The target is an antitoxin Xre-like helix-turn-helix domain-containing protein from Acinetobacter.

Target sequence: MNTSSEQTLNNKTILAKAFFNASEQLNLSQTQLAVILGISEPAINKLRSECQIDPLSQQGERALSVIRLFKSLYDLSGGDRDWIQQFLKTKNQVTRGIPLKQIETAHGLVTVLQFVESSIQR

Starting antibody Fv, with heavy and light chains each numbered sequentially: VH: QVQLVQSGAEVKKPGASVKVSCKASGYTSPSHLMNWMRQAPGQGLEWMGWIYHKLGGTTYADKFQGRVTFTLDTSISTAYMELSRLRSDDTAVYYCAREPDPPMPYLAYWGQGTLVTVSS VL: DVVMTQSPLSLPVTLGQPASISCRSSQSPDDDDGDTTLHWYLQKPGQSPQLLIYLISNRFSGVPDRFSGSGSGTDFTLKISRVEAEDVGVYYCMQITVDSNTFGQGTKLEIK

Structure prediction before any mutation:
């Protein structure tokens, strides 16, 4: 049985693993990850090596949003990585910008996520 | 597989309104953007705007702001364009058109066009 | 507002000869992001417009390889290497910016 402290450590590790997997699947560079999370590239390296991201932190909230974005794009595309890359790199009329650039800000990440999630729903 | 079928030709008097429908046939989810264009006789294409089914998503070209309204009934996959206070220079063929999948800013599928004639 | 200027507006061509259509925008289609959203359409007589080229140089499905697009900045070109009878119609460039979508005036291609 997991203790409360043990479950908290597991949650931080689960978030880190999910975030870096989603980032790889989205083909995000080290520089892009730093901008998205609002931290330095050395700090990204530290998060990667420690394999822990605090879900209650600002980085954690942004990491969760990136994971949601990947999951939603995976659903829309049926797992087609070329489809996902075309979506991210091409100007979107509803979001009024290029999704890959828009997710570099907190507001833009929310805007893109809302669009993708609305496209799944009726 | 997506096909856009528009309503039939209309004859209107100046000052009236017209409502053109555009039905998407095909079986899947709510569509991507529906764009509206028009083409006066012997003239080029003119973009009027687009509608998206969520997120308060409409955009009207400046020229038509205040005279055009786009609506959408997702339950029957049908978009509508209503143009009010018609003038003779609104005589044109009106087209709906749709983006591809994934959404990209080009018009892959076009309706057959709807002629609207405005005359006294 | 972005203005798209096509040249020429009328293009009589002998069958089998090349044709070239120019499109110039009053400002770059995607200045801030460097992404260019310029497209080419053909409207054959009595038909709806059909997509030929998207994003400057990509041929749409089913478009013959005698059609090619090129350009950068504000200057774009559609080329037809050997004009065929079925190529008759009006060619439009189109760009999309943040706040507007704009067609060129059209270039009417005719067989002389």
């Amino acid at each position: 049985m997991n203790t409360s402290s043990e479950q908290t450590l597991n949650n931080k590790t689960i978030l880190a693993k999910a975030f870096f997997n989603a980032s790889e699947q989205l083909n995000l560079s080290q520089t892009q990850l730093a901008v998205i999370l609002g931290i330095s590239e050395p700090a990204i390296n530290k998060l990667r090596s420690e394999c822990q991201i605090d879900p209650l932190s600002q980085q954690g909230e942004r990491a969760l949003s990136v994971i949601r974005l990947f999951k939603s794009l995976y659903d829309l595309s049926g797992g087609d990585r070329d489809w996902i890359q075309q979506f991210l790199k091409t100007k979107n009329q509803v979001t009024r910008g290029i999704p890959l650039k828009q997710i570099e800000t907190a507001h833009g990440l929310v805007t893109v996520l809302q669009f993708v999630e609305s496209s799944i729903q009726r | 597989q997506v096909q856009l079928v528009q309503s039939g030709a209309e004859v209107k008097k100046p000052g009236a309104s017209v409502k053109v429908s555009c039905k998407a046939s095909g079986y899947t989810s709510p569509s991507h953007l529906m764009n509206w264009m028009r083409q006066a006789p012997g003239q080029g294409l003119e973009w009027m705007g687009w509608i998206y089914h969520k997120l308060g998503g409409t955009t009207y070209a400046d020229k038509f702001q205040g005279r055009v309204t786009f609506t959408l009934d997702t339950s029957i996959s049908t978009a509508y364009m209503e143009l009010s206070r018609l003038r003779s220079d609104d005589t044109a063929v009106y087209y709906c058109a749709r983006e591809p999948d994934p959404p990209m800013p080009y018009l892959a599928y076009w309706g057959q066009g709807t002629l609207v004639t405005v005359s006294s | 507002d972005v203005v798209m200027t096509q040249s020429p507006l009328s293009l009589p061509v002998t069958l089998g000869q090349p044709a070239s259509i120019s499109c110039r925008s009053s400002q770059s289609p995607d200045d801030d992001d460097g992404d260019t959203t310029l497209h080419w359409y053909l409207q054959k007589p009595g038909q709806s417009p059909q997509l030929l080229i998207y994003l400057i140089s990509n041929r749409f499905s089913g478009v013959p390889d005698r059609f090619s697009g090129s350009g950068s900045g504000t200057d774009f070109t559609l080329k037809i290497s050997r004009v065929e009878a079925e190529d008759v119609g009006v060619y439009y460039c189109m760009q999309i910016t943040v706040d507007s979508n704009t067609f060129g005036q059209g270039t009417k291609l005719e067989i002389k």

All structures and outcomes here are computed predictions, not laboratory measurements.

The first trial changes heavy leucine 33 to isoleucine, lysine 54 to alanine and glutamate 99 to glycine. Computed binding drops sharply. Originally, heavy Leu33 rests against target Gln93 and Val94, heavy Lys54 meets target Ser118, and heavy Glu99 grazes target Gln93. The variant cannot be placed reliably, and no single mutation can be blamed.

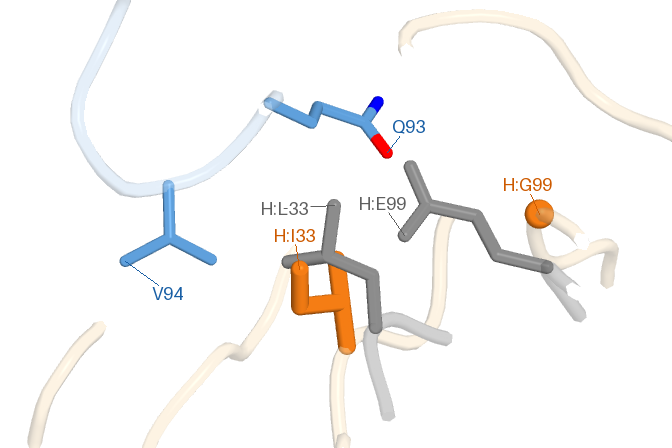
Heavy leucine 33 to isoleucine and glutamate 99 to glycine, with old side chains gray, new ones orange, and target Gln93 and Val94 blue. The close-ups each come from a single predicted structure, whose polar contacts are dashed; the text counts only contacts that most of the models share.

Next come heavy proline 30 to threonine, heavy proline 105 to aspartate and light aspartate 35 to asparagine. The predicted loss is large. Beforehand, heavy Pro30 touches target Arg122, heavy Pro105 lies against target Thr90 and Lys91, and light Asp35 skims that same stretch. Afterward, no dependable binding arrangement emerges.

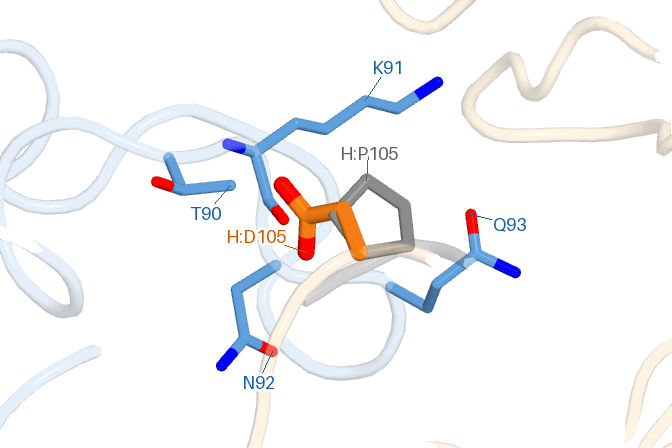
Heavy proline 105 to aspartate, overlaid on the earlier pose beside target Thr90 and Lys91.

Combining heavy tryptophan 50 to tyrosine, light isoleucine 96 to leucine and light threonine 97 to asparagine is predicted to impair binding severely. Heavy Trp50 and light Ile96 both press against target Gln93, while light Thr97 brushes target Lys91. Their shapes may matter for fitting this loop, though the new contacts are uncertain.

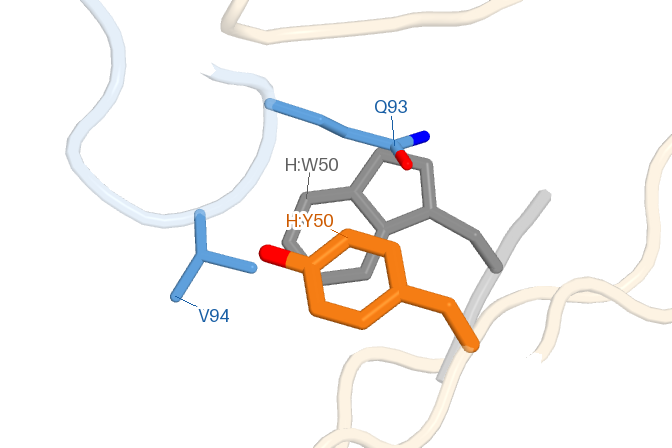
Heavy tryptophan 50 to tyrosine, with target Gln93 and Val94.

Light valine 98 to isoleucine, on its own, makes the modelled interaction much weaker. The valine's backbone hydrogen-bonds to target Arg96. Isoleucine offers the same backbone, and without a trustworthy structure of the variant, the contacts leave this loss unexplained.

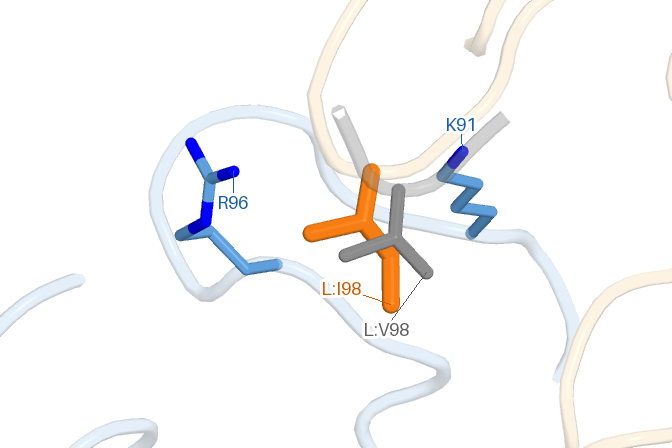
Light valine 98 to isoleucine, overlaid on the earlier pose near target Lys91 and Arg96.

Light aspartate 35 to asparagine, on its own, makes the modelled interaction much stronger and gives a new incumbent. Where aspartate hardly reached the target, asparagine settles against target Lys89 and Thr90, hydrogen-bonding backbone to backbone with the first and also bonding to the second. A neutral amide may tolerate this close approach better than a charge that must shed water. Elsewhere, heavy Pro102 and Pro103 gain contact with target Leu76, while heavy Asp101 loses its bond to target Trp83.

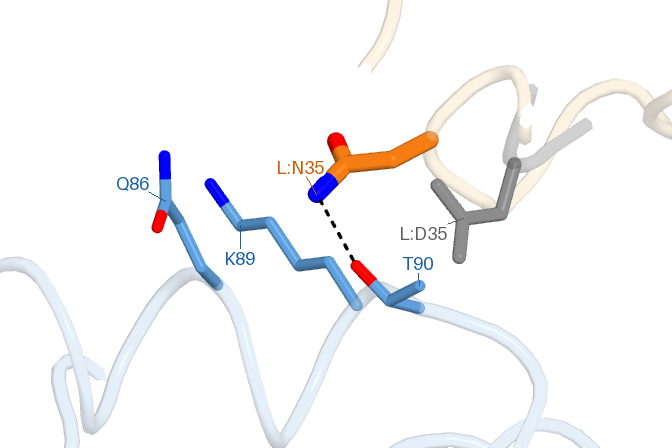
Light aspartate 35 to asparagine near target Gln86, Lys89 and Thr90, with the old binder overlaid on the new pose.

On that background, heavy lysine 54 to alanine, heavy methionine 104 to phenylalanine and light valine 98 to isoleucine bring a predicted gain, and all join the incumbent. Heavy Ala54 largely lets go of target Ser118. Heavy Phe104 keeps methionine's contacts with target Gln86 and Thr90 but not Trp83 and Phe87. Light Ile98, costly earlier, meets target Lys91 and Arg96 just as valine does in this background. The backbone of heavy Thr28 gains a bond to target Gln121, but no one mutation can take the credit.

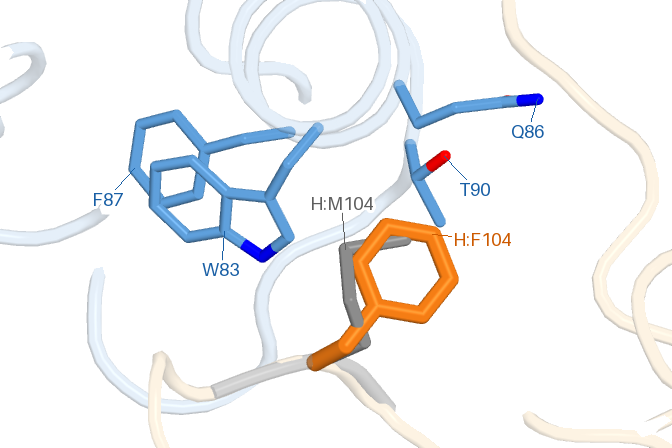
Heavy methionine 104 to phenylalanine, with target Trp83, Gln86, Phe87 and Thr90.

The next trial combines heavy tyrosine 52 to histidine, heavy proline 103 to threonine and light aspartate 33 to glutamine. Computed binding falls steeply. In the incumbent, heavy Tyr52 touches target Val94 and Phe115 and hydrogen-bonds to Ser118 and Ser119. Heavy Pro103 nestles among target Leu76, Trp83 and Phe115, while light Asp33 only grazes target Lys101. More polar residues may suit the hydrophobic patch poorly, though the variant's placement is unresolved.

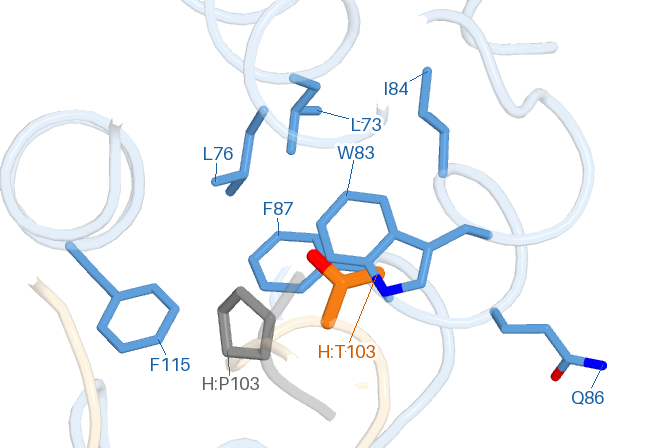
Heavy proline 103 to threonine, overlaid on the earlier pose among target Leu76, Trp83 and Phe115.

Changing only heavy proline 105 to aspartate causes a large predicted loss. Proline sits against target Thr90, whereas aspartate yields no reliable complex. Trading a rigid ring for a charge may both loosen the loop and penalize burial, which could also explain the second trial.

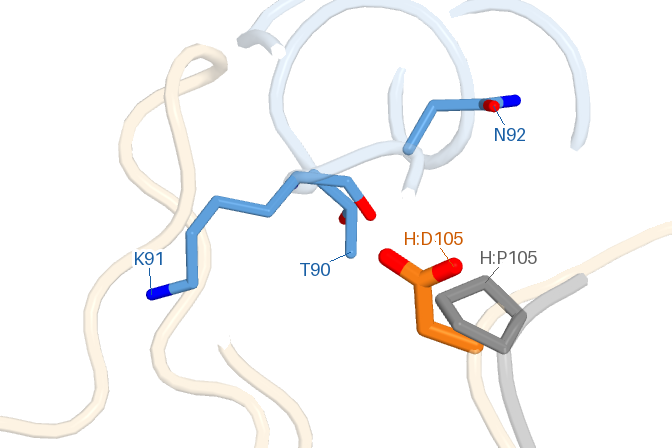
Heavy proline 105 to aspartate, overlaid on the earlier pose near target Thr90, Lys91 and Asn92.

With light aspartate 99 to glycine, serine 100 to aspartate and asparagine 101 to arginine, the modelled interaction gets far weaker. Light Asp99 normally forms a salt bridge with target Arg96, while light Asn101 and the backbone of light Ser100 hydrogen-bond to target Gln93. Disrupting this polar network plausibly explains why the variant finds no convincing fit.

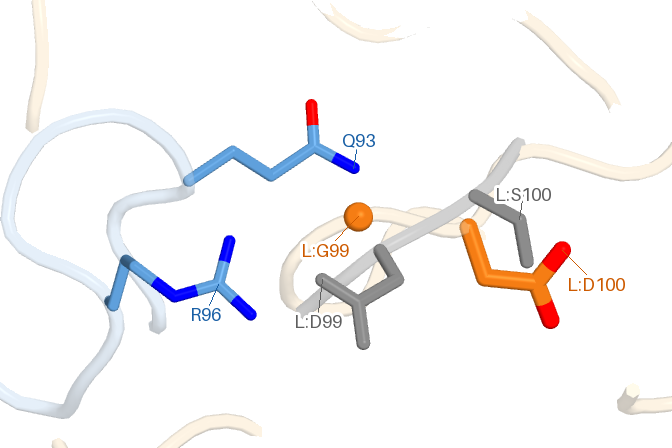
Light aspartate 99 to glycine and serine 100 to aspartate, overlaid on the earlier pose beside target Gln93 and Arg96.

Heavy serine 31 to isoleucine is predicted to impair binding. Serine touches target Ser119, but isoleucine finds no consistent partner, and the bonds from heavy Thr28 to target Gln121 and heavy His53 to target Ser118 disappear. The branched side chain may be too bulky here.

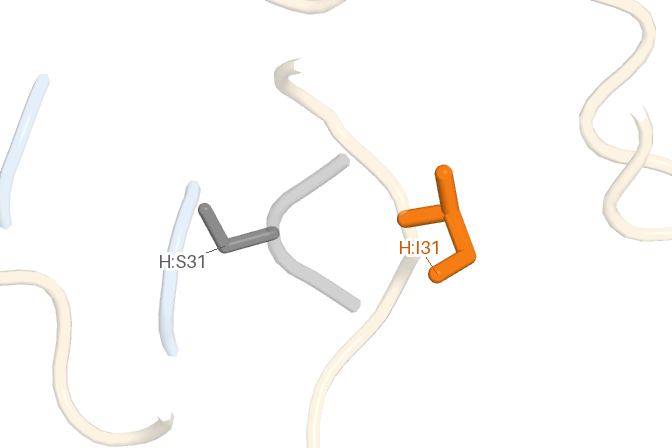
Heavy serine 31 to isoleucine, with the old binder overlaid on the new pose and no target residue close enough to draw.

Reverting light asparagine 35 to aspartate sends computed binding far down. The incumbent's asparagine hydrogen-bonds to target Gln86, Thr90 and the Lys89 backbone, while the revertant has no settled placement. Since the two side chains are nearly the same size, charge is the likely problem.

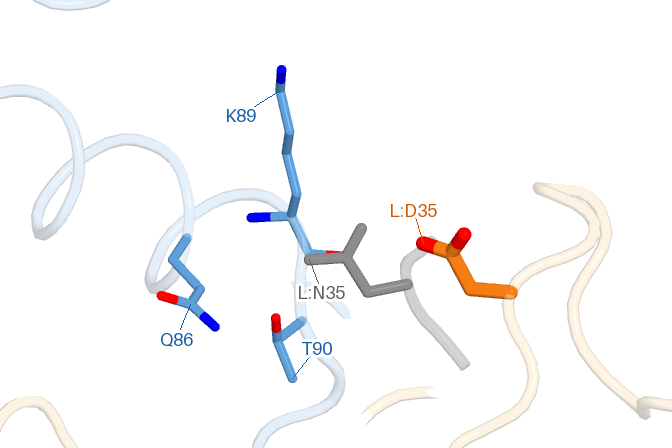
Light asparagine 35 to aspartate, with target Gln86, Lys89 and Thr90.

Heavy threonine 28 to methionine, heavy proline 30 to tryptophan and light leucine 55 to glutamate together produce a major predicted loss. Both original heavy residues meet target Gln121, and light Leu55 skims target Gln86 and Thr90. Added bulk or charge could be responsible, but the variant's structure is too uncertain to tell.

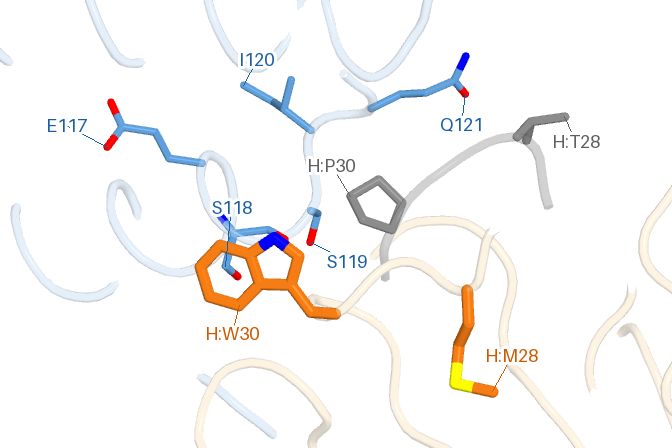
Heavy proline 30 to tryptophan and threonine 28 to methionine, overlaid on the earlier pose along target Glu117 to Gln121.

Mutating heavy proline 103 to leucine weakens the modelled interaction. Leucine retains target Leu76 and Phe115 and adds Phe87, but gives up proline's contacts with target Ser119 and Trp83, including a backbone hydrogen bond to the latter. Hydrophobicity alone seems insufficient, and the loop shape set by proline probably matters too.

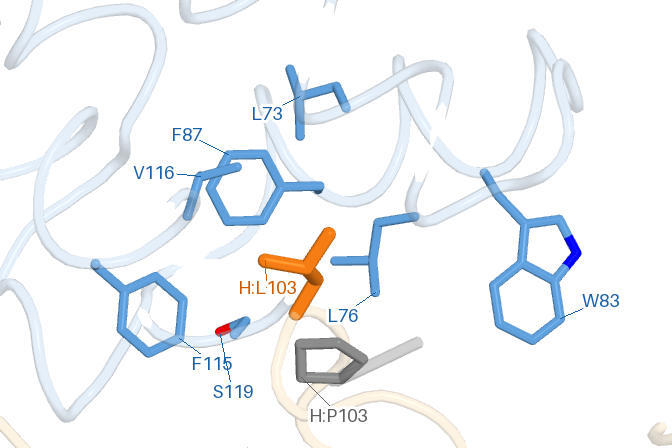
Heavy proline 103 to leucine, among target Leu76, Trp83, Phe87 and Phe115.

After heavy threonine 28 to asparagine, computed binding goes down. The backbone bond to target Gln121 vanishes with no lasting replacement, as do bonds from heavy Trp50 to target Gln93 and heavy His53 to target Ser118. The side chain may act indirectly, by positioning its loop.

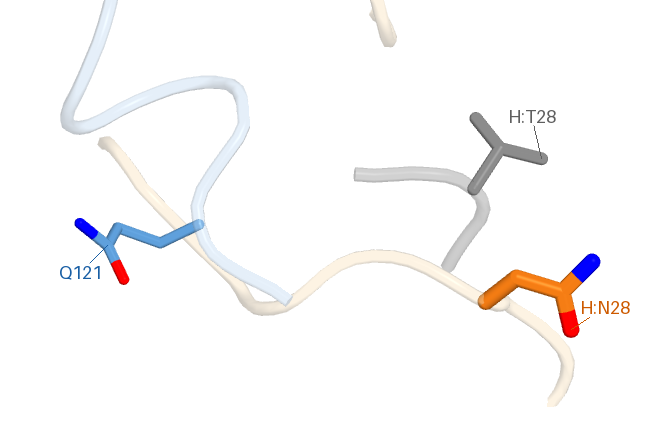
Heavy threonine 28 to asparagine, with target Gln121.

Light aspartate 33 to tryptophan leaves predicted binding about the same, and the incumbent stays. Aspartate scarcely reaches target Lys101, while tryptophan spreads across target Ile98, Leu100 and Lys101. The extra contact brings no evident benefit.

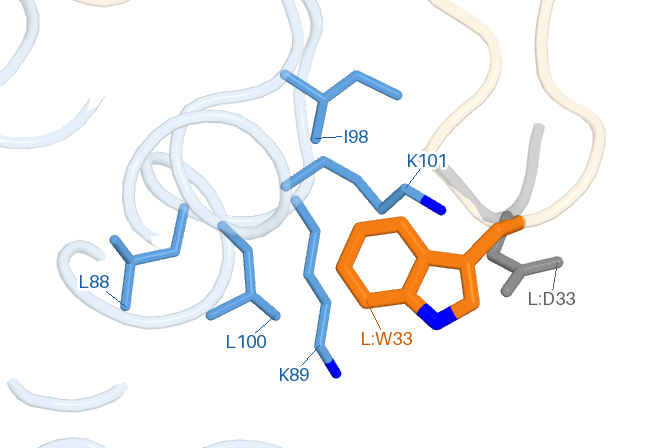
Light aspartate 33 to tryptophan, beside target Ile98, Leu100 and Lys101.

Light leucine 55 to valine is predicted to impair binding greatly. Either residue only brushes target Gln86 and Thr90, so local contacts do not explain it. Heavy Thr28 and Pro30 lose target Gln121, and heavy Trp50 loses its bond to target Gln93, suggesting a wider shift.

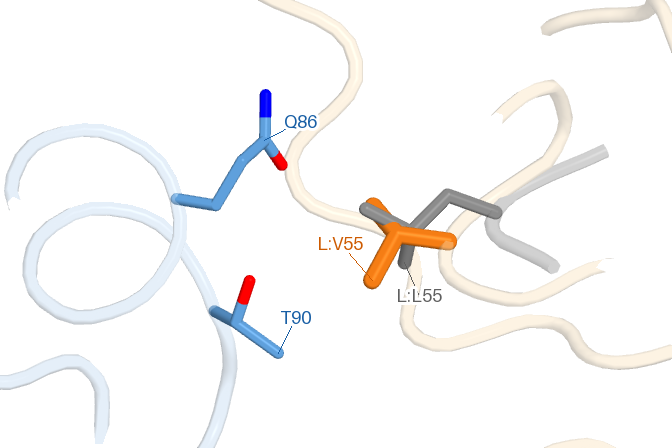
Light leucine 55 to valine, with target Gln86 and Thr90.

With light asparagine 35 to phenylalanine, computed binding holds roughly level, and the mutation is not kept. The ring lies against target Gln86 and Lys89. The backbone bond to Lys89 survives, while the hydrogen bonds to target Gln86 and Thr90 go. Asparagine's advantage over aspartate may therefore owe more to neutrality and backbone pairing than to its amide.

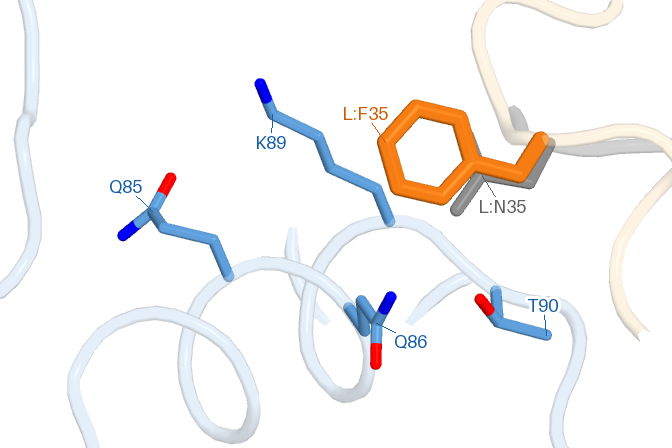
Light asparagine 35 to phenylalanine, near target Gln86, Lys89 and Thr90.

The best design overall comes from the sixth trial and is predicted to bind far better than the start. It carries heavy lysine 54 to alanine, heavy methionine 104 to phenylalanine, light aspartate 35 to asparagine and light valine 98 to isoleucine.

Final sequence: VH: QVQLVQSGAEVKKPGASVKVSCKASGYTSPSHLMNWMRQAPGQGLEWMGWIYHALGGTTYADKFQGRVTFTLDTSISTAYMELSRLRSDDTAVYYCAREPDPPFPYLAYWGQGTLVTVSS VL: DVVMTQSPLSLPVTLGQPASISCRSSQSPDDDDGNTTLHWYLQKPGQSPQLLIYLISNRFSGVPDRFSGSGSGTDFTLKISRVEAEDVGVYYCMQITIDSNTFGQGTKLEIK

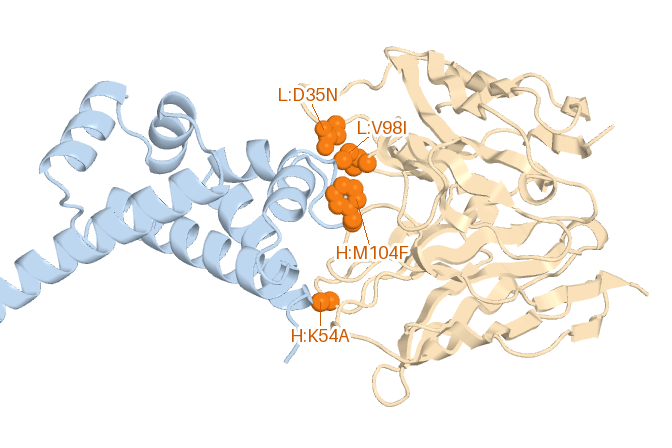
The whole final complex, with the target pale blue, the binder pale orange and side chains that differ from the start as orange spheres.

Against this target, the predictions most clearly favor an uncharged residue at light 35, either asparagine or phenylalanine, with its backbone paired to target Lys89. They also favor proline at heavy 103, against target Leu76, Trp83 and Phe115, and at heavy 105, against target Thr90. Threonine at heavy 28, a small serine at heavy 31 and leucine at light 55 are worth keeping despite their modest contacts.

Evidence from combined mutations is less direct, but supports aromatic heavy Trp50 and Tyr52 around target Gln93, Val94 and Phe115, and an acidic light Asp99 facing target Arg96, with neighbors that hydrogen-bond to target Gln93. Heavy Ala54, heavy Phe104 and light Ile98 are supported only as a set, alongside light Asn35. The predictions argue against aspartate at light 35 or heavy 105, and against assuming that a conservative swap is harmless or that more contact means a better binder.